Changing a nanobody against a bacterial transcriptional repressor

The target is a bacterial transcriptional repressor, or possibly one domain of it: MNRTHEAQWILDILTDRGQKITTPRQAMAQIIATRTGVFSPNEIIEDATGMDRVTVYRILDLFELLDIIHPVLTHHGEKHYEVHGTAHHHHIVCTGCEKTSCIDCTEKRKKAKGFTQLHHSVVFTGLCEHCSRI

The starting nanobody, numbered sequentially along its chain, is: QVQLVESGGGLVQAGASLRLSCAASGSISVSRAFFMGWYRQAPGKQRELVAAIFISWGEINYADSVKGRFTISRDRAKNMVYLQMNSLKPEDTAVYYCNFDVLVNGRVIESWGQGTQVTVSS

Structure prediction before any mutation:
């Protein structure tokens, strides 16, 4: 419940980039700051009680533009994100139960001429140990 | 400065059509907008979303009460956003506002117009 300190780095980015600290933006910063893996807008909407979907999507768009979060994959027609600055991972999805996990990235490319905010996303599929036993 | 001006409102009979326009002026371009939407506020009610274009999501969103009757569109060459309102009902009576999120000099700025009145008589 005392999450304001954990979200301060997001609020600092908003302020540094000339953005107002509105109540919805502060609430979203608190929700986003504690994420350590891949998340979807629907998961955020569930956590952002009382905030409508359009407001959540507008703030996710803002946070992506400010490089607070970045998209990592699309699953069931929905973008999934992670917080910028976490260790970069690739993702694996079990074709049996659809559980996801992370795999360390071995990609060495960090720059491309004429581009900023470079990202890549790789999704593997396979069977987890449980589903493989069947 | 960012300036949005709505037009096209008025008094009409139920079942009629209206087309609202939102002109962006100054250094604003519709091409730089990431969110373009129409909201409305009826007397004694809270402002509500009517229709929106999300550029980064590639989606158009409508309130349930207007789906199939209203269409949002944009004209990049004329720097305009439109709301085509068909089969108008007395419940559509409200002040309609256009609202943009725009990237200006690396900052996202939210802008609102002053509104245009739509009145639908039964």
């Amino acid at each position: 419940m005392n999450r304001t300190h954990e979200a301060q780095w997001i609020l600092d980015i908003l302020t540094d980039r000339g953005q107002k600290i509105t109540t919805p933006r502060q609430a979203m910063a608190q929700i986003i700051a504690t994420r350590t893996g891949v998340f979807s807008p629907n998961e955020i909407i569930e956590d952002a009680t009382g905030m409508d979907r359009v407001t959540v999507y507008r703030i996710l768009d803002l946070f992506e533009l400010l490089d607070i979060i970045h998209p990592v994959l699309t699953h069931h027609g929905e973008k999934h994100y992670e917080v910028h600055g976490t260790a970069h991972h690739h993702h694996i999805v079990c074709t049996g139960c659809e559980k996801t996990s992370c795999i360390d990235c071995t990609e060495k490319r960090k720059k491309a001429k004429g581009f900023t905010q470079l990202h890549h996303s790789v999704v593997f599929t396979g069977l987890c140990e449980h589903c493989s036993r069947i | 400065q960012v300036q949005l001006v709505e037009s096209g409102g008025g008094l009409v009979q139920a079942g009629a059509s209206l087309r609202l326009s939102c002109a962006a002026s100054g250094s604003i371009s519709v091409s730089r907008a990431f969110f373009m939407g129409w909201y409305r506020q009826a007397p004694g009610k809270q402002r509500e979303l009517v229709a929106a274009i999300f550029i980064s999501w590639g989606e158009i969103n409508y309130a349930d009460s207007v789906k199939g009757r209203f269409t949002i569109s944009r004209d990049r060459a004329k720097n305009m956003v439109y709301l085509q309102m068909n089969s108008l009902k007395p419940e559509d009576t409200a002040v309609y506002y256009c609202n943009f999120d725009v990237l200006v000099n690396g900052r996202v700025i939210e802008s609102w117009g002053q509104g245009t009145q739509v009145t639908v008589s039964s």

Every structure here, and every verdict on whether a change strengthens, weakens or maintains binding, comes from computation rather than measurement.

The first step makes W57R+E59I in the binder's CDR2, and predicted affinity is higher. W57 lay against the target's P41, Y57, K79 and Y81. Arginine keeps the contact with target Y57, hydrogen bonds to target Y81 and forms a salt bridge with target D61. The binder's E59 had no stable partner, whereas I59 rests on the ring of target Y57, and binder N61 now meets target V54. Either the charge pairing or the added nonpolar contact could account for the gain. This design becomes the reference, on which further changes are made.

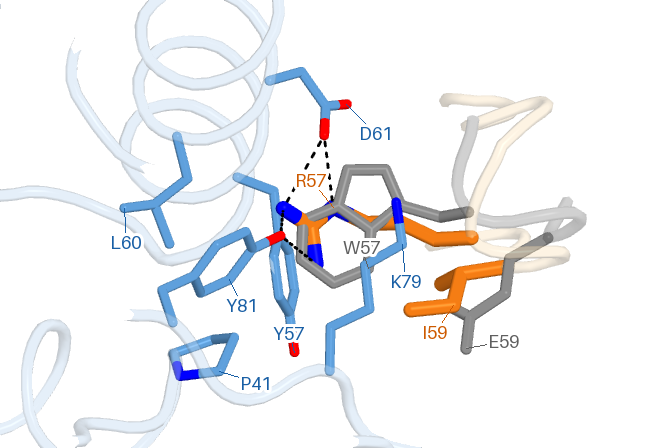
W57R+E59I, with old side chains in gray, new ones in orange, and target residues, including Y57, D61 and Y81, in blue. Throughout, dashed lines are the polar contacts of just the one model drawn; the text counts only contacts that most of the models share.

R32N+F34Y, in CDR1, is expected to help. Position 32 makes no lasting contact with the target as either residue. Y34 lies against the target's D61 and L65 as the phenylalanine did, and binder V108 gains a contact with L65. Tyrosine may suit this partly charged, partly hydrophobic patch of helix, but the contacts do not reveal which change matters. Both enter the reference.

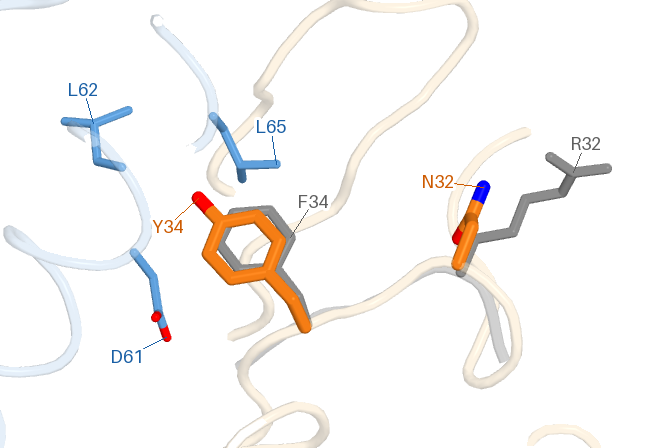
R32N+F34Y, shown with target residues D61, L62 and L65.

With S56G+D101W, predicted affinity is far lower. In the reference, S56 of CDR2 only grazes the target's D61 and K79, while D101 of CDR3 forms a salt bridge with target R58. The variant cannot be placed reliably on the target. Exchanging a charged partner of R58 for a bulky neutral ring is the likelier cause, although glycine could also loosen CDR2. Neither change is kept.

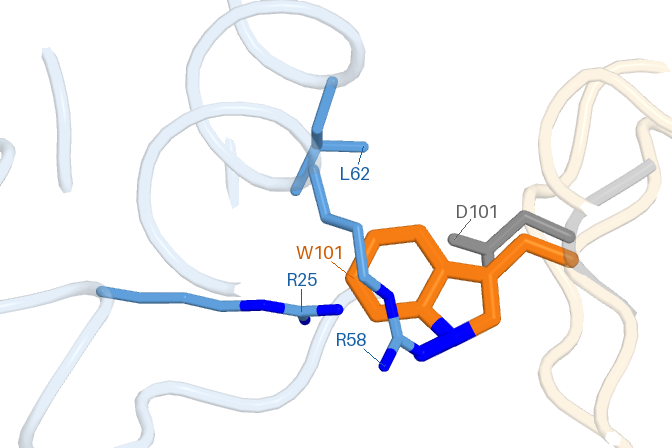
D101W, shown with target residues R25, R58 and L62.

The next step, Y34L+S56Y, is expected to hurt. Where Y34 covered the target's D61 and L65, leucine only brushes L65. The new Y56 reaches target D61 and E64, and binder R57 adds close contact with D61, but binder N61 loses target V54 and binder V108 loses target L65. The gains in CDR2 apparently fail to offset these losses, and the reference stands.

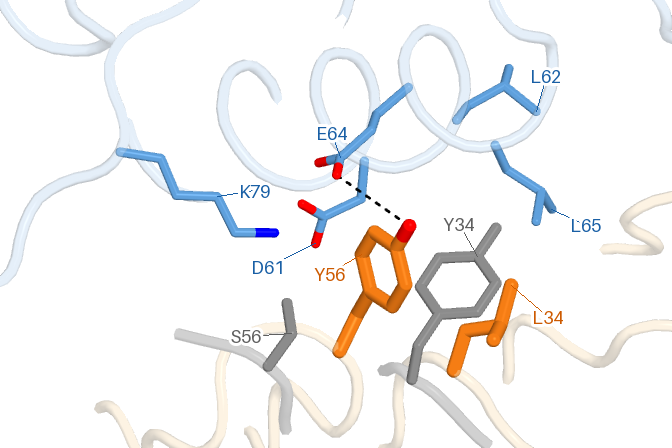
Y34L+S56Y, with target residues including D61, E64 and L65.

Y34L+N99R gives a much lower predicted affinity. No dependable model of the complex emerges, so only the old contacts offer clues. Besides removing the ring that lies on target D61 and L65, this step replaces N99, a CDR3 residue that hydrogen bonds to target R58. An arginine there would probably set one positive charge beside another. The pair is discarded.

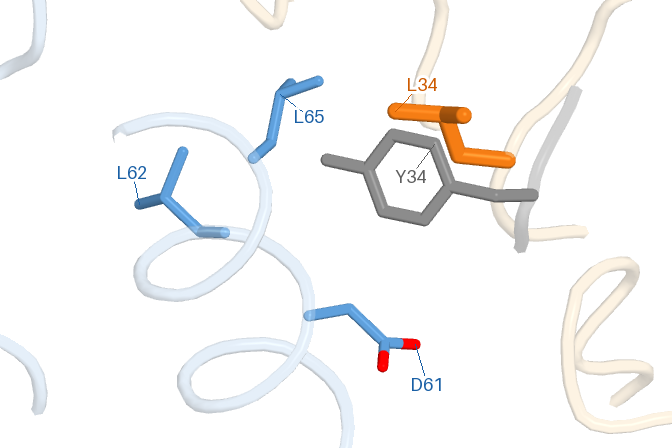
Y34L, with target residues D61, L62 and L65.

F54Y, a single change in CDR2, is expected to hurt badly. F54 sits against the target's V54, Y57 and R58, neighbors on one face of a helix, and the tyrosine variant has no convincing binding arrangement. Since the two side chains differ only by a hydroxyl, the site seems to lack either room or a polar partner for that group. F54 stays.

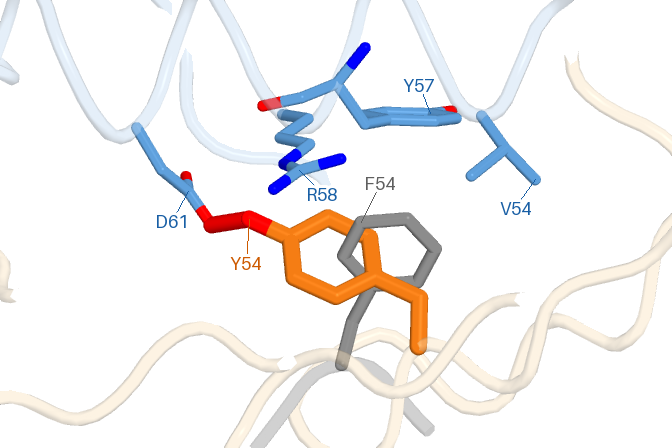
F54Y, beside target residues V54, Y57, R58 and D61.

For F35W, in CDR1, predicted affinity falls steeply. F35 rests against the target's V54 and R58. The variant's placement is too uncertain to assign contacts to tryptophan, but its larger double ring plausibly does not fit the space that phenylalanine fills. An exchange between aromatic residues need not be mild in a closely fitted site, and this one is dropped.

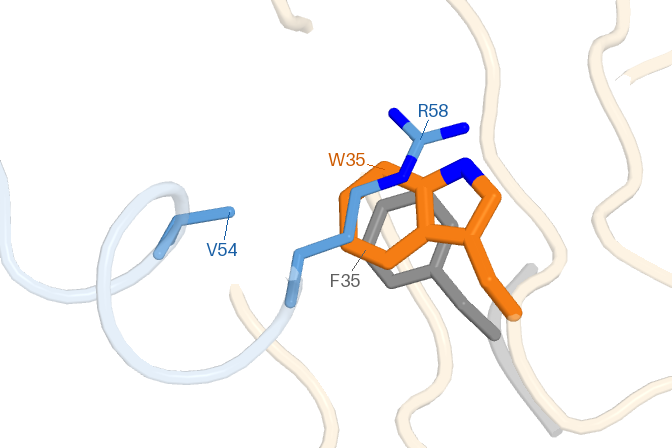
F35W, beside target residues V54 and R58.

Combining F54Y+R57V makes predicted affinity far lower, and leaves the binding geometry unresolved. Valine is short and uncharged, so it cannot reproduce the bonds from R57 to target D61 and Y81. However, F54Y alone already causes a large predicted loss, so this step says little about valine itself. The reference is unchanged.

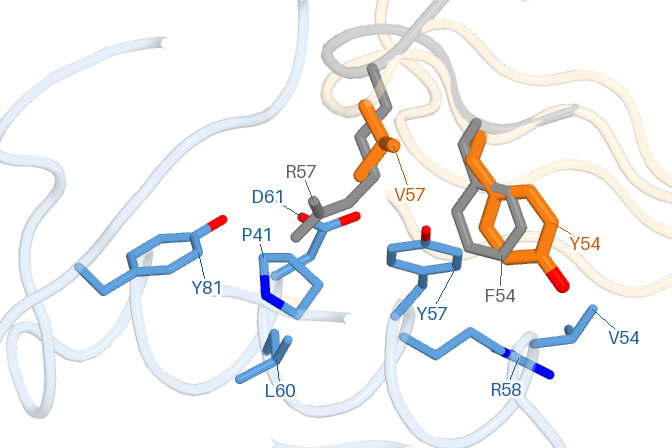
F54Y+R57V, overlaid on the earlier design's pose, with target residues including V54, Y57, D61 and Y81.

R107G, in CDR3, lowers predicted affinity. Neither the arginine in the reference nor the glycine holds a steady contact with the target, so contacts do not explain the result. One possibility is that glycine makes the loop more mobile next to binder V108, which does engage the target. R107 is retained.

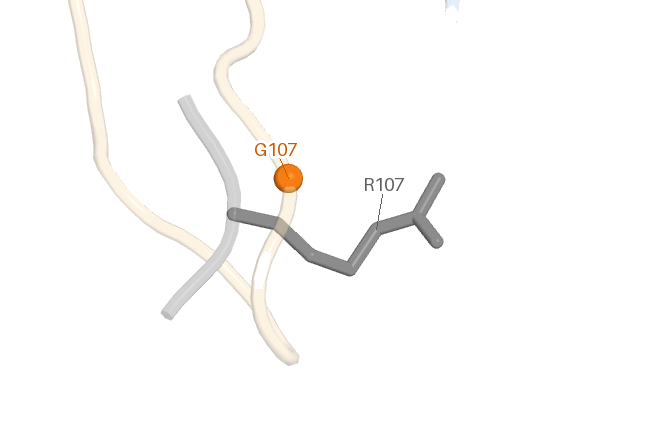
R107G, with no target residue near enough to be drawn.

F54E is expected to hurt greatly. In place of a ring lying on the target's V54, Y57 and R58, glutamate makes only glancing contact with V54 and Y57, and it forms no salt bridge with R58. Binder S56 gains a hydrogen bond to target D61, while binder R57 loses its bond to target Y81. Position 54 appears to need a fitted hydrophobic surface even with a positive charge close by. The change is rejected.

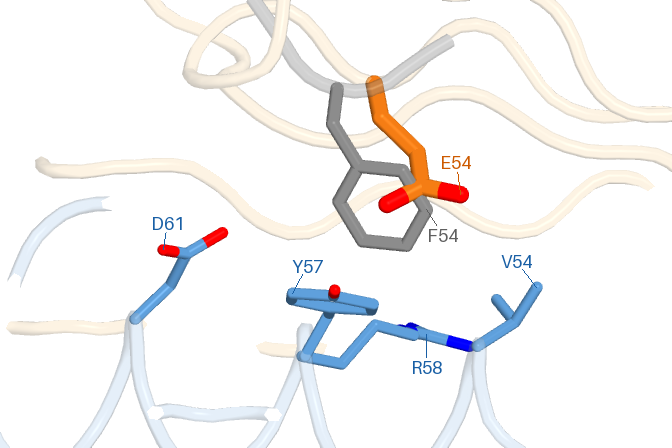
F54E, beside target residues V54, Y57, R58 and D61.

With I55P, in CDR2, predicted affinity is higher. Neither isoleucine nor proline touches the target consistently, so the contacts give no explanation. Proline restricts the backbone, and it may hold the loop in a shape that presents the binder's F54 and R57 well. P55 joins the reference.

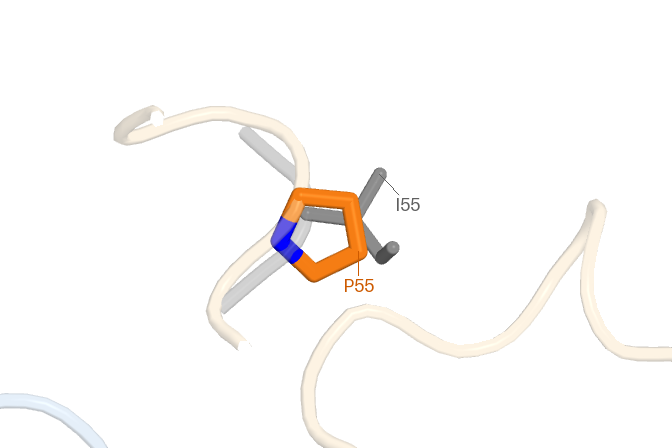
I55P, with no target residue within drawing range.

Y34D+G106L lowers predicted affinity sharply, and yields no trustworthy complex. In the reference, Y34 lies on target D61 and L65, and the backbone of G106 in CDR3 hydrogen bonds to target R17. Aspartate would remove the ring and bring a negative charge toward D61, while leucine might disfavor a backbone shape that glycine allows. Either could be responsible, and neither is carried forward.

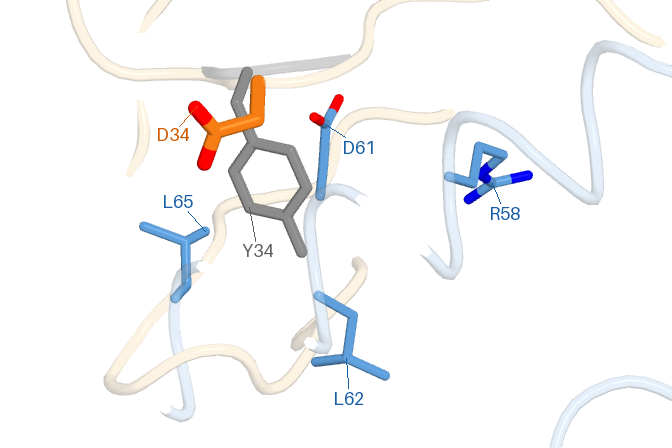
Y34D, overlaid on the earlier design's pose, with target residues R58, D61, L62 and L65.

Predicted affinity is far lower for F35E. Glutamate might in principle pair with target R58, but the variant finds no well-defined position on the target. The probable cost is the loss of the ring covering target V54 and R58. Taken with F35W, this suggests that both size and nonpolar character matter at position 35, which remains phenylalanine.

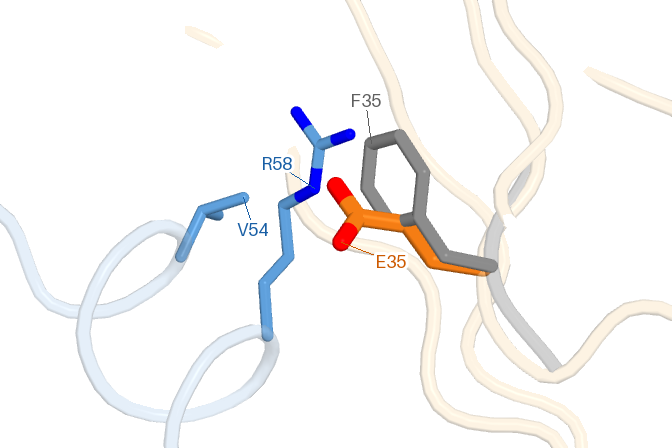
F35E, overlaid on the earlier design's pose, with target residues V54 and R58.

F54W+R57G is expected to hurt severely. The modelled complex is too uncertain to show new contacts. Tryptophan may crowd the site that F54 occupies on the target helix, and glycine removes the side chain that reached target Y57, D61 and Y81. The two effects cannot be separated, and both changes are set aside.

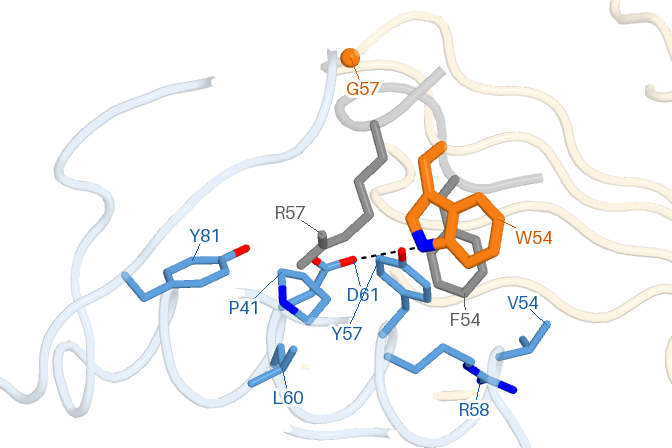
F54W+R57G, with target residues including V54, Y57, R58, D61 and Y81.

R57H gives a lower predicted affinity. Histidine still lies against target Y57, but the salt bridge to target D61 becomes a hydrogen bond, and the bond to target Y81 disappears. Binder S56 picks up a hydrogen bond to D61. A shorter, mostly neutral side chain seems to be only a partial substitute for arginine, so the reference keeps R57.

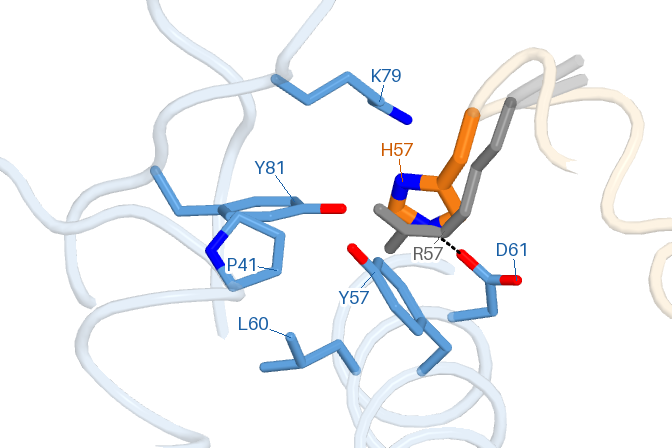
R57H, with target residues including Y57, D61 and Y81.

With R57Y, predicted affinity is much lower. The new tyrosine lies against the target's Y57 and D61 and hydrogen bonds to its D61 and Y81, and binder S56 also bonds to D61. Arginine's partners are thus all still engaged, but the salt bridge is gone, as it was with histidine. This points to the value of the positive charge, although the contacts do not explain why tyrosine fares so much worse. R57 again stays.

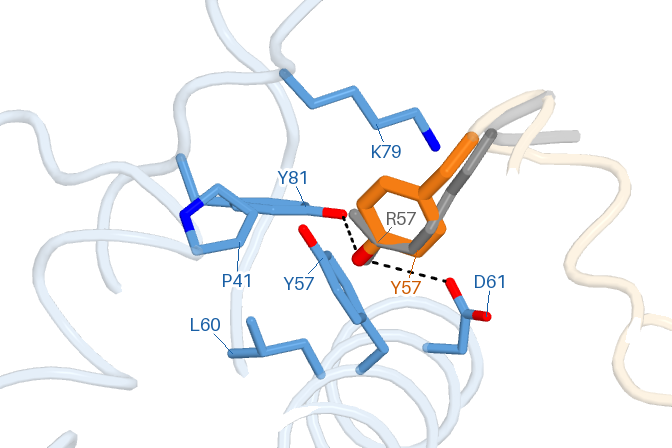
R57Y, with target residues including Y57, D61 and Y81.

S56W leaves predicted affinity about the same. Serine has no persistent target contact in the current reference, whereas tryptophan reaches target L65. The position evidently has room for a large ring, but an added contact need not bring a net gain. The change is not adopted.

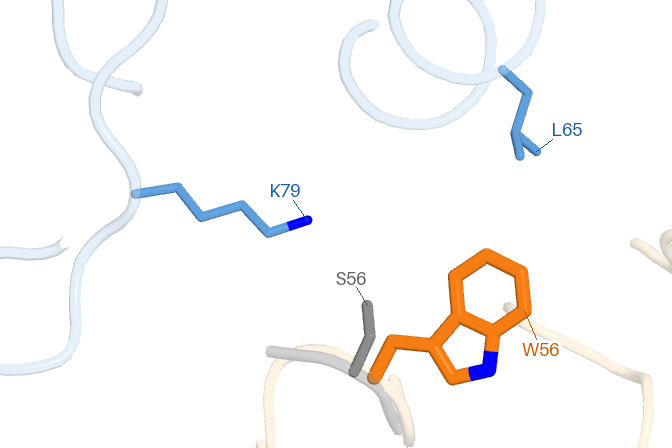
S56W, shown with target residues L65 and K79.

D101L+E110T, in CDR3, is expected to hurt heavily. Both acidic residues form salt bridges with target R58 in the reference, and the variant has no reliable bound arrangement. Leucine and threonine cannot balance the arginine's charge, which probably explains the loss, though the share of each is unknown. The reference keeps D101 and E110.

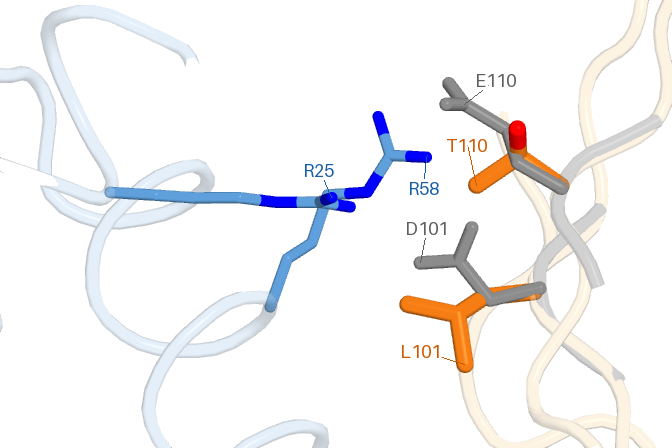
D101L+E110T, overlaid on the earlier design's pose, with target residues R25 and R58.

The best design overall carries R32N+F34Y+I55P+W57R+E59I. Its predicted affinity is far higher than that of the starting nanobody, and its interface is modelled with moderate confidence.

Its sequence is: QVQLVESGGGLVQAGASLRLSCAASGSISVSNAYFMGWYRQAPGKQRELVAAIFPSRGIINYADSVKGRFTISRDRAKNMVYLQMNSLKPEDTAVYYCNFDVLVNGRVIESWGQGTQVTVSS

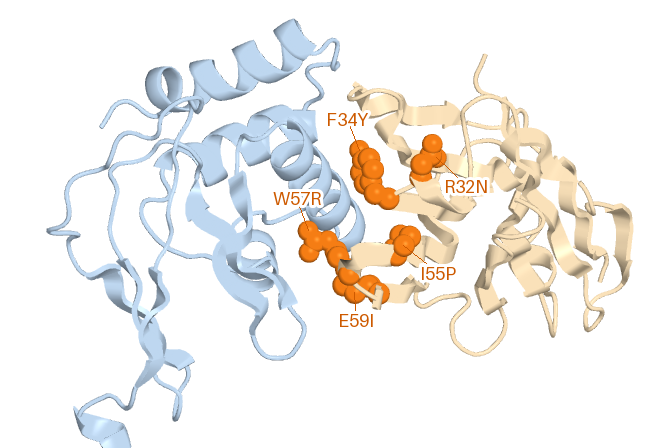
The final complex, with the target in pale blue, the binder in pale orange and the side chains that differ from the start as orange spheres.

The predictions favor a binder that surrounds the target's R58. The binder's D101 and E110 supply negative charge, its N99 and framework Y39 supply hydrogen bonds, and its F35 and F54 cover both R58 and target V54. Phenylalanine is preferred at 35 and 54, where every replacement tried alone causes a large predicted loss. The case for D101, E110 and N99 rests on their contacts and on paired changes. Binder L49, A52 and N61 complete the surface around target V54, although they, like Y39, are never varied.

Farther along the target helix, the predictions favor a long, positive side chain at binder position 57, with arginine reaching target D61 and Y81. They are also consistent with a hydrophobic residue at 59 against target Y57, and an aromatic ring at 34 over target D61 and L65. In CDR3, the backbones of G106 and V108 bond to target R17 and Q19 respectively, and V108 lies against target L62 and L65. Proline at 55 and arginine at 107 are preferred even without steady contacts. The changes to avoid are those that enlarge or add charge to the residues at 35 and 54, take the positive charge from 57, put glycine at 107, or strip target R58 of its acidic and polar partners.